The target is an archaeal transcriptional regulator of the Lrp/AsnC family.

Target sequence: MITCYVLINVESKHEEQVFKELYALKEVEGIQEVFGQYDIIIKTSAENITTLRKQVIEKIRGVRGVLHSTTLITAEGGR

Starting nanobody, numbered sequentially along the chain: QVKLEESGGGLVQAGGSLRLSCAASERAFRTNPMAWFRQAPGAEREFVAVIMAKTKVTYYADSVKGRFTISRDNAKVTVYLQMNNLKREDTAVYFCAVILFVPPEIRAEDADYWGQGTQVTVSS

Here is the predicted structure of the unmutated complex.
């Protein structure tokens, strides 16, 4: 299981609609609004990177008004 | 530290209204979702309403939709719960809370900080 955080930029005037659509996704384990360079952070998990890309990132980027997303994958404990 | 102080509870007749307030520390209020929960005697603490910090998007438990309104005032660092058309089933201790990451189904264990609670009693 890979835990990741998705940092999202939202198109102006779409903030409320994007938030609501993202919050409704089954893959969202937690959502938070942020101030600054990004607008929304989503916490999610997937079994592997392929599943993450196909089943989570594509759904997030498919929401109308999502301009960009950057995915931060938690490093699995090496040290 | 995060501090949350509820006020505005009391005794009210069924069909009446009350407005609860929660004074919060600026850090807790400014950037985080704020929520109300309630606990009836002998019951588990249950979610009532949440309001987001930036968009002000709100969500409500089905049992209170259309009767309760959550709002926030950044200038006063206060979150409110306007309760209209109160029913006996609304009798509970009401708690203000902060939730750092909002899950799709909001439960008491999802809240990160709690107030002390204020009693609301609906008679007749």
């Amino acid at each position: 299981m890979i835990t990741c955080y998705v940092l999202i930029n939202v198109e102006s005037k779409h903030e409320e609609q994007v938030f609501k659509e993202l919050y409704a996704l089954k893959e969202v384990e937690g959502i938070q609004e942020v101030f600054g360079q990004y607008d929304i952070i989503i916490k999610t998990s997937a079994e592997n990177i392929t599943t993450l890309r196909k089943q989570v990132i594509e759904k997030i980027r498919g929401v109308r008004g999502v301009l960009h997303s950057t995915t931060l994958i938690t490093a699995e404990g090496g040290r | 530290q995060v501090k949350l102080e509820e006020s505005g509870g009391g005794l009210v007749q069924a069909g009446g209204s009350l407005r609860l307030s929660c004074a919060a520390s600026e850090r807790a209020f400014r950037t985080n979702p704020m929520a109300w929960f309630r606990q009836a005697p002998g019951a588990e603490r249950e979610f009532v309403a949440v309001i987001m910090a930036k968009t002000k998007v709100t969500y409500y438990a089905d049992s209170v939709k259309g009767r309760f309104t959550i709002s926030r005032d950044n200038a006063k660092v206060t979150v409110y719960l306007q309760m209209n058309n109160l029913k006996r089933e609304d009798t509970a201790v009401y708690f203000c809370a902060v939730i750092l990451f909002v899950p799709p189904e909001i439960r008491a264990e999802d809240a990160d900080y709690w107030g002390q609670g204020t009693q609301v009693t609906v008679s007749s």

All structures here are models, and every effect on binding is predicted from them rather than measured.

P104K, in the binder's CDR3, gives a better predicted binder. The proline only rests against target E29. The lysine side chain hydrogen bonds to the target backbone at Y23 and L25, while its main chain bonds to Y23 and pairs with the backbone of E29. Proline has no amide hydrogen to donate, so the gain plausibly reflects both a newly available backbone donor and a long polar side chain. This variant becomes the parent sequence.

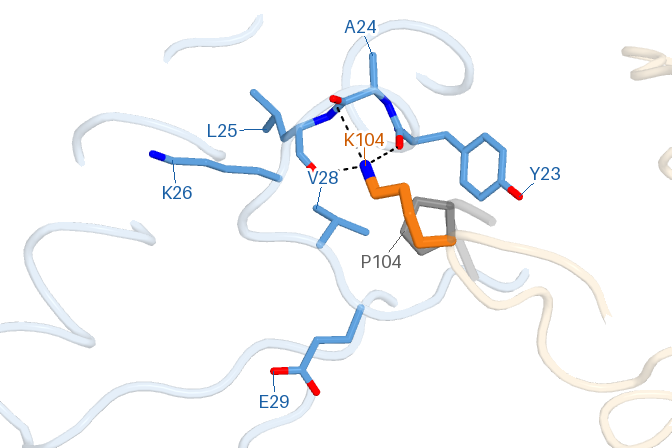
P104K beside target Y23, L25 and E29, with the old side chain in gray, the new one in orange and target residues in blue. Throughout, dashed lines are the polar contacts of just the one model drawn; the text counts only contacts that most of the models share.

With Y59G, the predicted affinity of the binder for the target falls sharply. The CDR2 tyrosine lies against Y23 on a target helix, whereas glycine keeps no stable contact. Losing this aromatic packing probably accounts for the drop, and Y59 is retained.

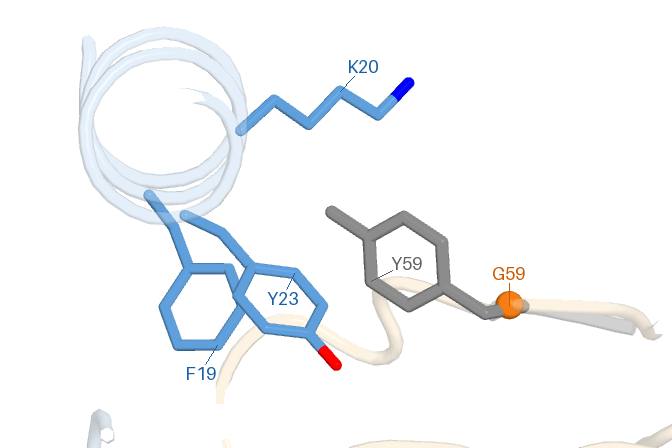
Y59G near target F19, K20 and Y23.

Where F101M is made, the modelled affinity is preserved. The CDR3 phenylalanine covers target strand residues Y5, G30, I31, Q32 and K43, and methionine reaches the same set. A flexible hydrophobic chain apparently serves as well as a ring, but without an advantage it is not adopted.

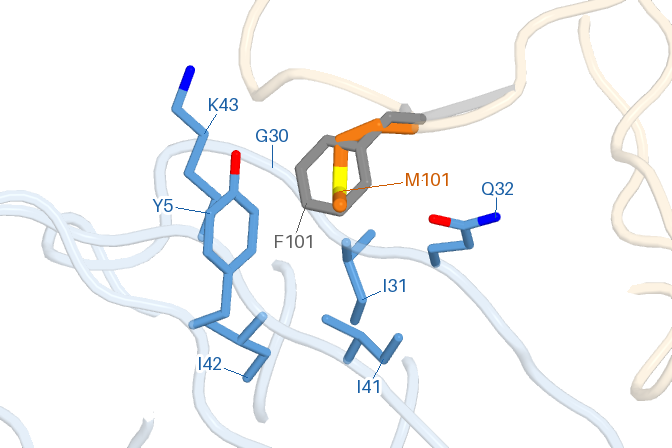
F101M among target Y5, G30, I31, Q32 and K43.

A53S+I106F yields a worse predicted binder and is discarded. Serine in CDR2 keeps the alanine's main-chain hydrogen bond to target E33, and phenylalanine in CDR3 only grazes target Y23, as isoleucine does. Nearby, binder K104 loses its backbone pairing with target E29, although the loop gains some packing. That lost bond may matter, but the cost cannot be assigned to either mutation.

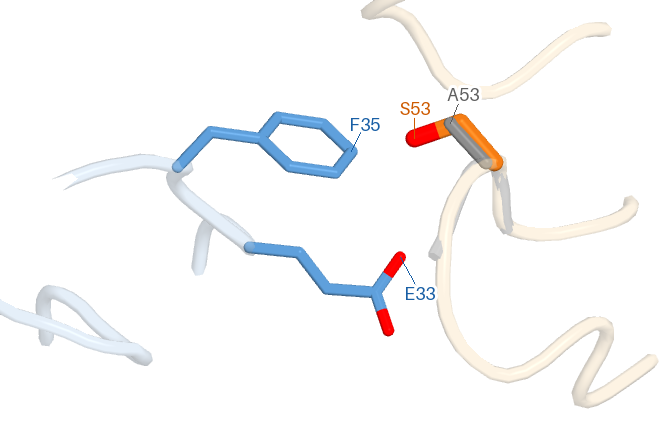
A53S next to target E33 and F35.

With L100K, the computed affinity rises. The main chain of this CDR3 leucine hydrogen bonds to target Q32, while the lysine makes only marginal contact there, so the contacts do not explain the improvement. L100K joins P104K in the parent sequence.

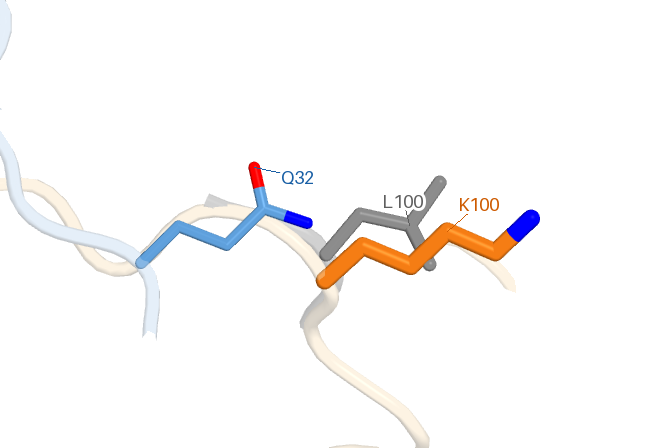
L100K beside target Q32.

When F101M is made on this new background, the predicted affinity holds. Methionine keeps the packing on target G30, Q32 and K43 and trades I31 for Y5, while binder K104 adds a hydrogen bond to the backbone of target A24. These shifts bring no net benefit, and phenylalanine stays.

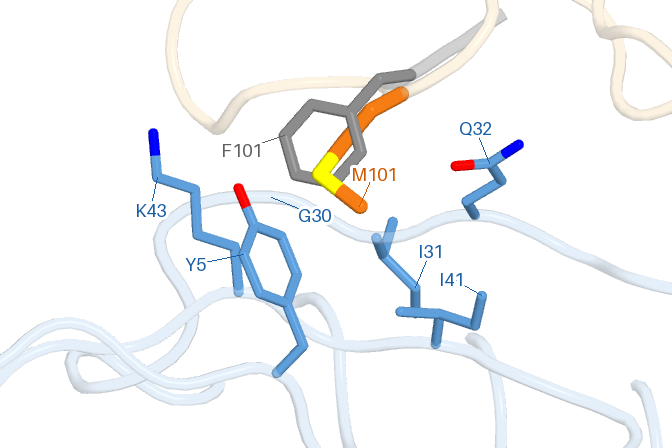
F101M with target Y5, G30, I31, Q32 and K43.

A53G+K54R leaves predicted binding essentially unchanged. Glycine retains the bond to target E33, which needs only the main chain. The CDR2 lysine packs against target E33 and F35, hydrogen bonds to E33 and the V34 backbone, and forms a salt bridge with D39. Arginine does all of this and adds packing and a backbone bond at D39, yet the pair offers no gain and is set aside.

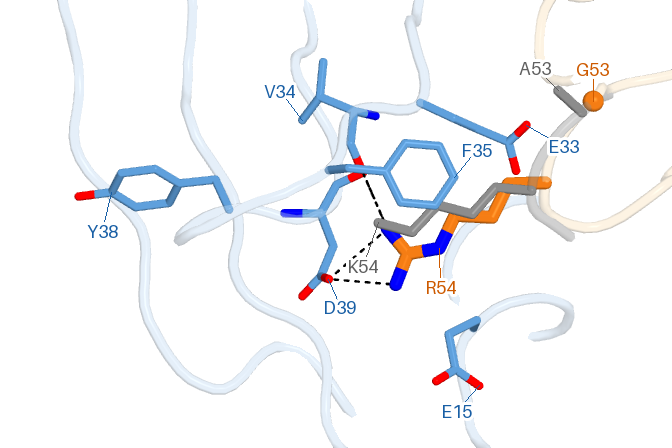
A53G+K54R facing target E33, V34, F35 and D39.

With V102I+P103Y, the expected affinity increases. Like valine, isoleucine packs against target Y23 and pairs with the backbone of I31. Tyrosine keeps the proline's main-chain bond to Y23 and also leans on target R79. Further along CDR3, K104 gains packing against target Y23 and E29, and the E105 backbone bonds to R79. This wider contact may explain the gain, though neither mutation can be credited alone. Both enter the parent sequence.

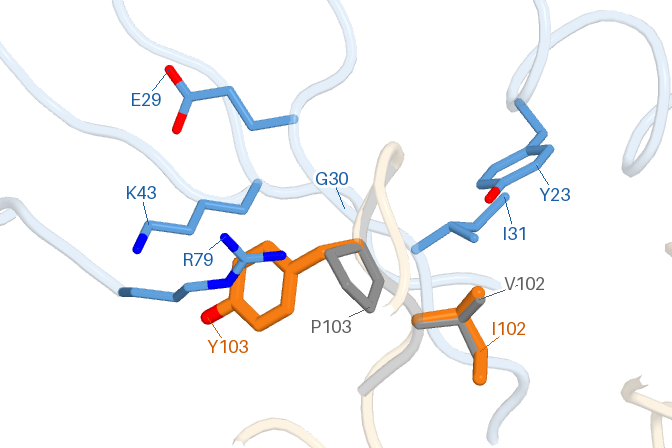
V102I+P103Y near target Y23, I31 and R79.

Where K54R is made alone, the modelled affinity stays level. Arginine again reproduces the lysine's interactions and engages target D39 more extensively. The shared positive charge and long reach seem sufficient for this acidic site, and the parent sequence keeps lysine.

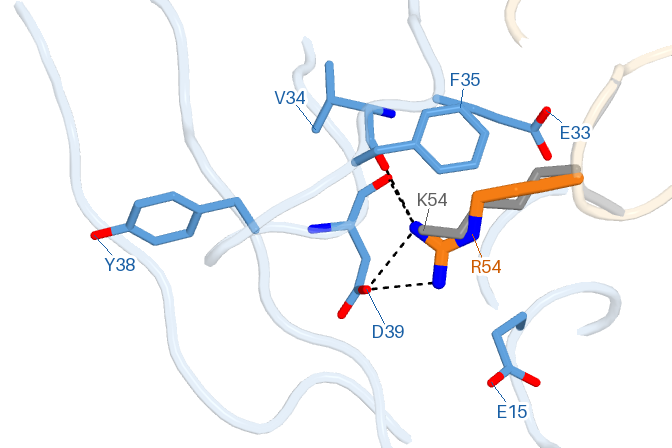
K54R against target E33, V34, F35 and D39.

F101M, applied to the current parent sequence, produces no appreciable change in predicted binding. Methionine covers the same target residues as phenylalanine, while binder Y103 gains contact with target G30 and binder K104 loses its packing on E29. The mutation is not carried forward.

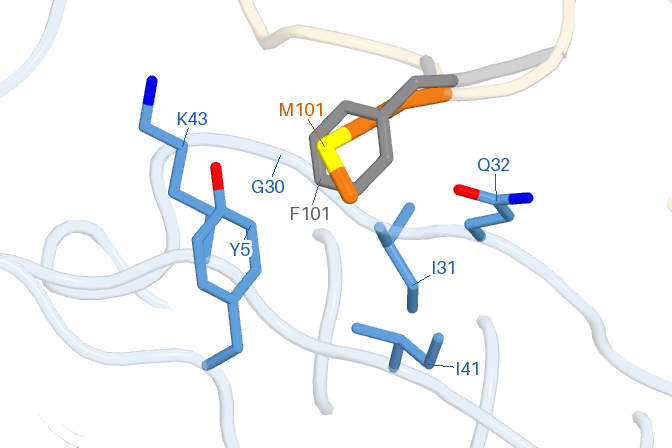
F101M at the target surface formed by Y5, G30, I31, Q32 and K43.

With Y59R+E105L, the computed affinity falls. In the parent sequence, Y59 packs against both F19 and Y23 of the target. Arginine retains Y23 and hydrogen bonds to it, but loses F19. Leucine at 105 gives up the main-chain bond to target R79 and finds no lasting partner, and binder K104 also loses some contact. Either mutation could be responsible, and both are dropped.

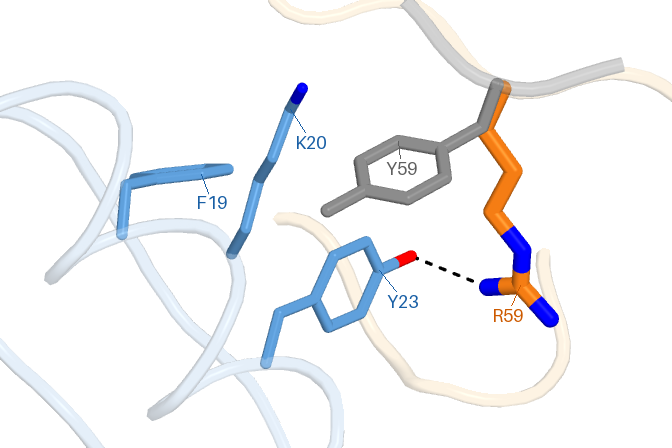
Y59R beside target F19, K20 and Y23.

Where Y59N is made, the predicted affinity slips. Asparagine also touches and hydrogen bonds to target Y23 without reaching F19, and binder Y103 and K104 lose their main-chain bonds to Y23. Together with the glycine and arginine variants, this suggests that a polar contact cannot replace a broad ring on this aromatic patch. The tyrosine remains.

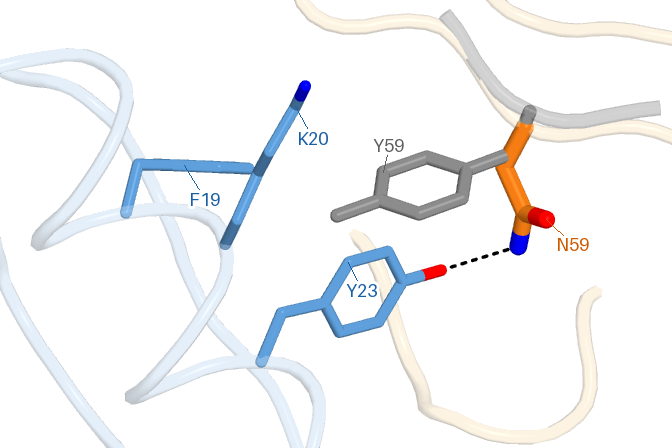
Y59N with target F19, K20 and Y23.

I102L is predicted to bind about as well as the parent sequence. Leucine preserves the packing on target Y23 and the backbone pairing with I31, and it also packs against I31, while binder K104 loses its main-chain bond to Y23. The site appears to accept either branching pattern, and isoleucine is kept.

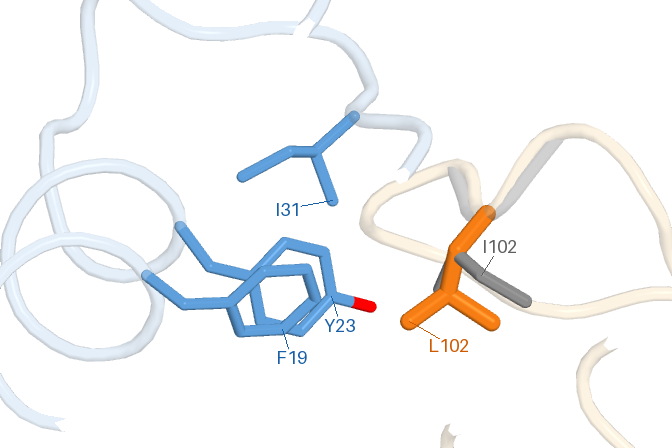
I102L near target F19, Y23 and I31.

With K54R+F101M, the modelled affinity stays where it was. Arginine adds its contacts with target D39, methionine occupies the phenylalanine's site, and binder K104 loses its main-chain bond to target Y23 and its packing on E29. Two individually neutral mutations thus remain neutral together, and the parent sequence stands.

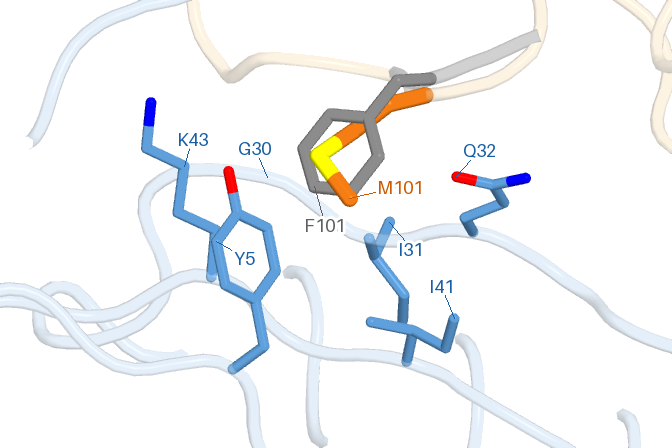
F101M over target Y5, G30, I31, Q32 and K43.

Where D110W is made, the expected affinity declines. This CDR3 aspartate forms a salt bridge with target R79, whereas tryptophan has no persistent contact. Binder E105 and R107 also disengage from R79. Although this relieves the like-charge approach of R107, the aspartate probably helps hold the target arginine against the loop, and it is retained.

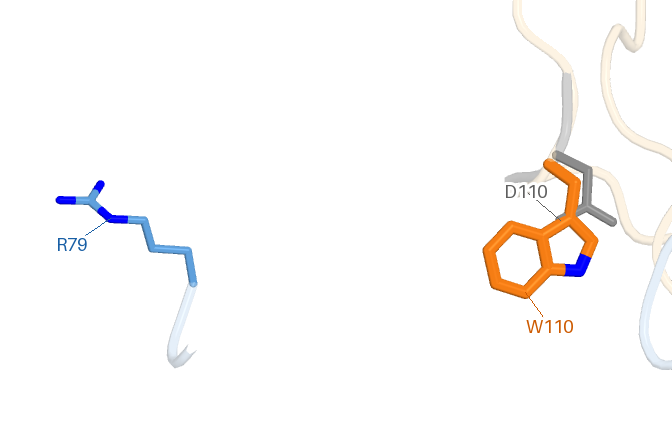
D110W near target R79.

V57I brings no real change in predicted binding. Both side chains pack from CDR2 against E16, F19 and K20 on the target helix, so the extra carbon finds no new partner. Binder K104 again loses its main-chain bond to target Y23, a loss that seems to cost little. Valine is kept.

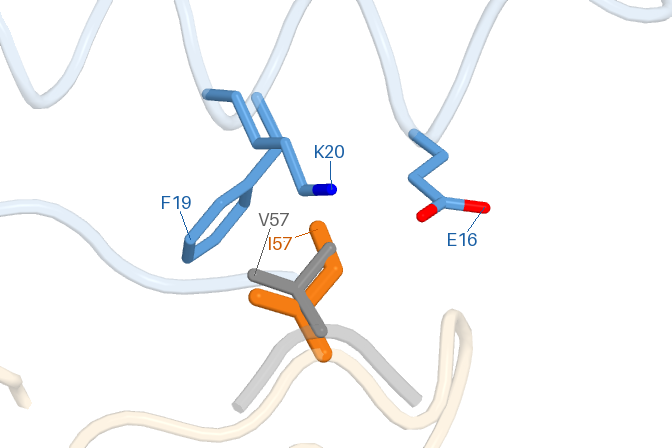
V57I against target E16, F19 and K20.

The best design overall carries L100K+V102I+P103Y+P104K, all in CDR3. It has a confidently modelled interface and is predicted to bind far better than the starting nanobody.

Final sequence: QVKLEESGGGLVQAGGSLRLSCAASERAFRTNPMAWFRQAPGAEREFVAVIMAKTKVTYYADSVKGRFTISRDNAKVTVYLQMNNLKREDTAVYFCAVIKFIYKEIRAEDADYWGQGTQVTVSS

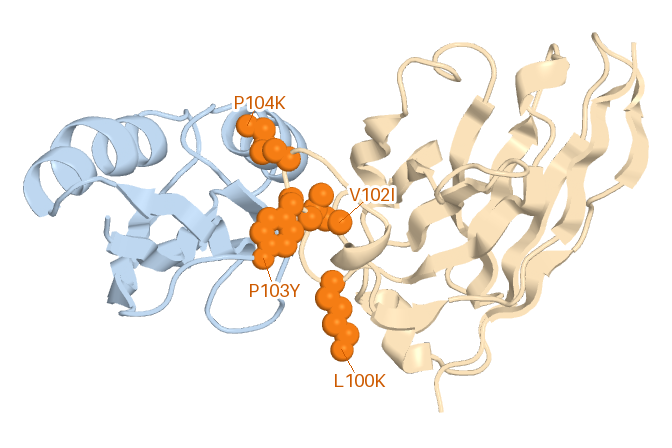
The final complex, with the target in pale blue, the binder in pale orange and the side chains that differ from the start as orange spheres.

Against this target, the predictions favor a binder that covers the helix bearing F19 and Y23 while hydrogen bonding to the neighbouring strand from E29 to E33. In CDR2, they favor tyrosine at 59 for the aromatic patch, valine or isoleucine at 57, and lysine or arginine at 54 to meet target D39.

In CDR3, position 101 suits a large hydrophobic residue, either phenylalanine or methionine. Position 102 suits a branched aliphatic one that packs on target Y23 while its backbone pairs with I31, with isoleucine favored alongside tyrosine at 103. Lysine is preferred to proline at 104, where it bonds to the target backbone, and to leucine at 100, for reasons that remain unclear. Aspartate at 110 supplies the countercharge for target R79.

The models disfavor replacing the ring at 59 with glycine or a small polar residue, exchanging the acid at 110 for hydrophobic bulk, and the combinations A53S+I106F and Y59R+E105L. Conservative exchanges at sites that are already satisfied are expected to gain little, even when they add contacts.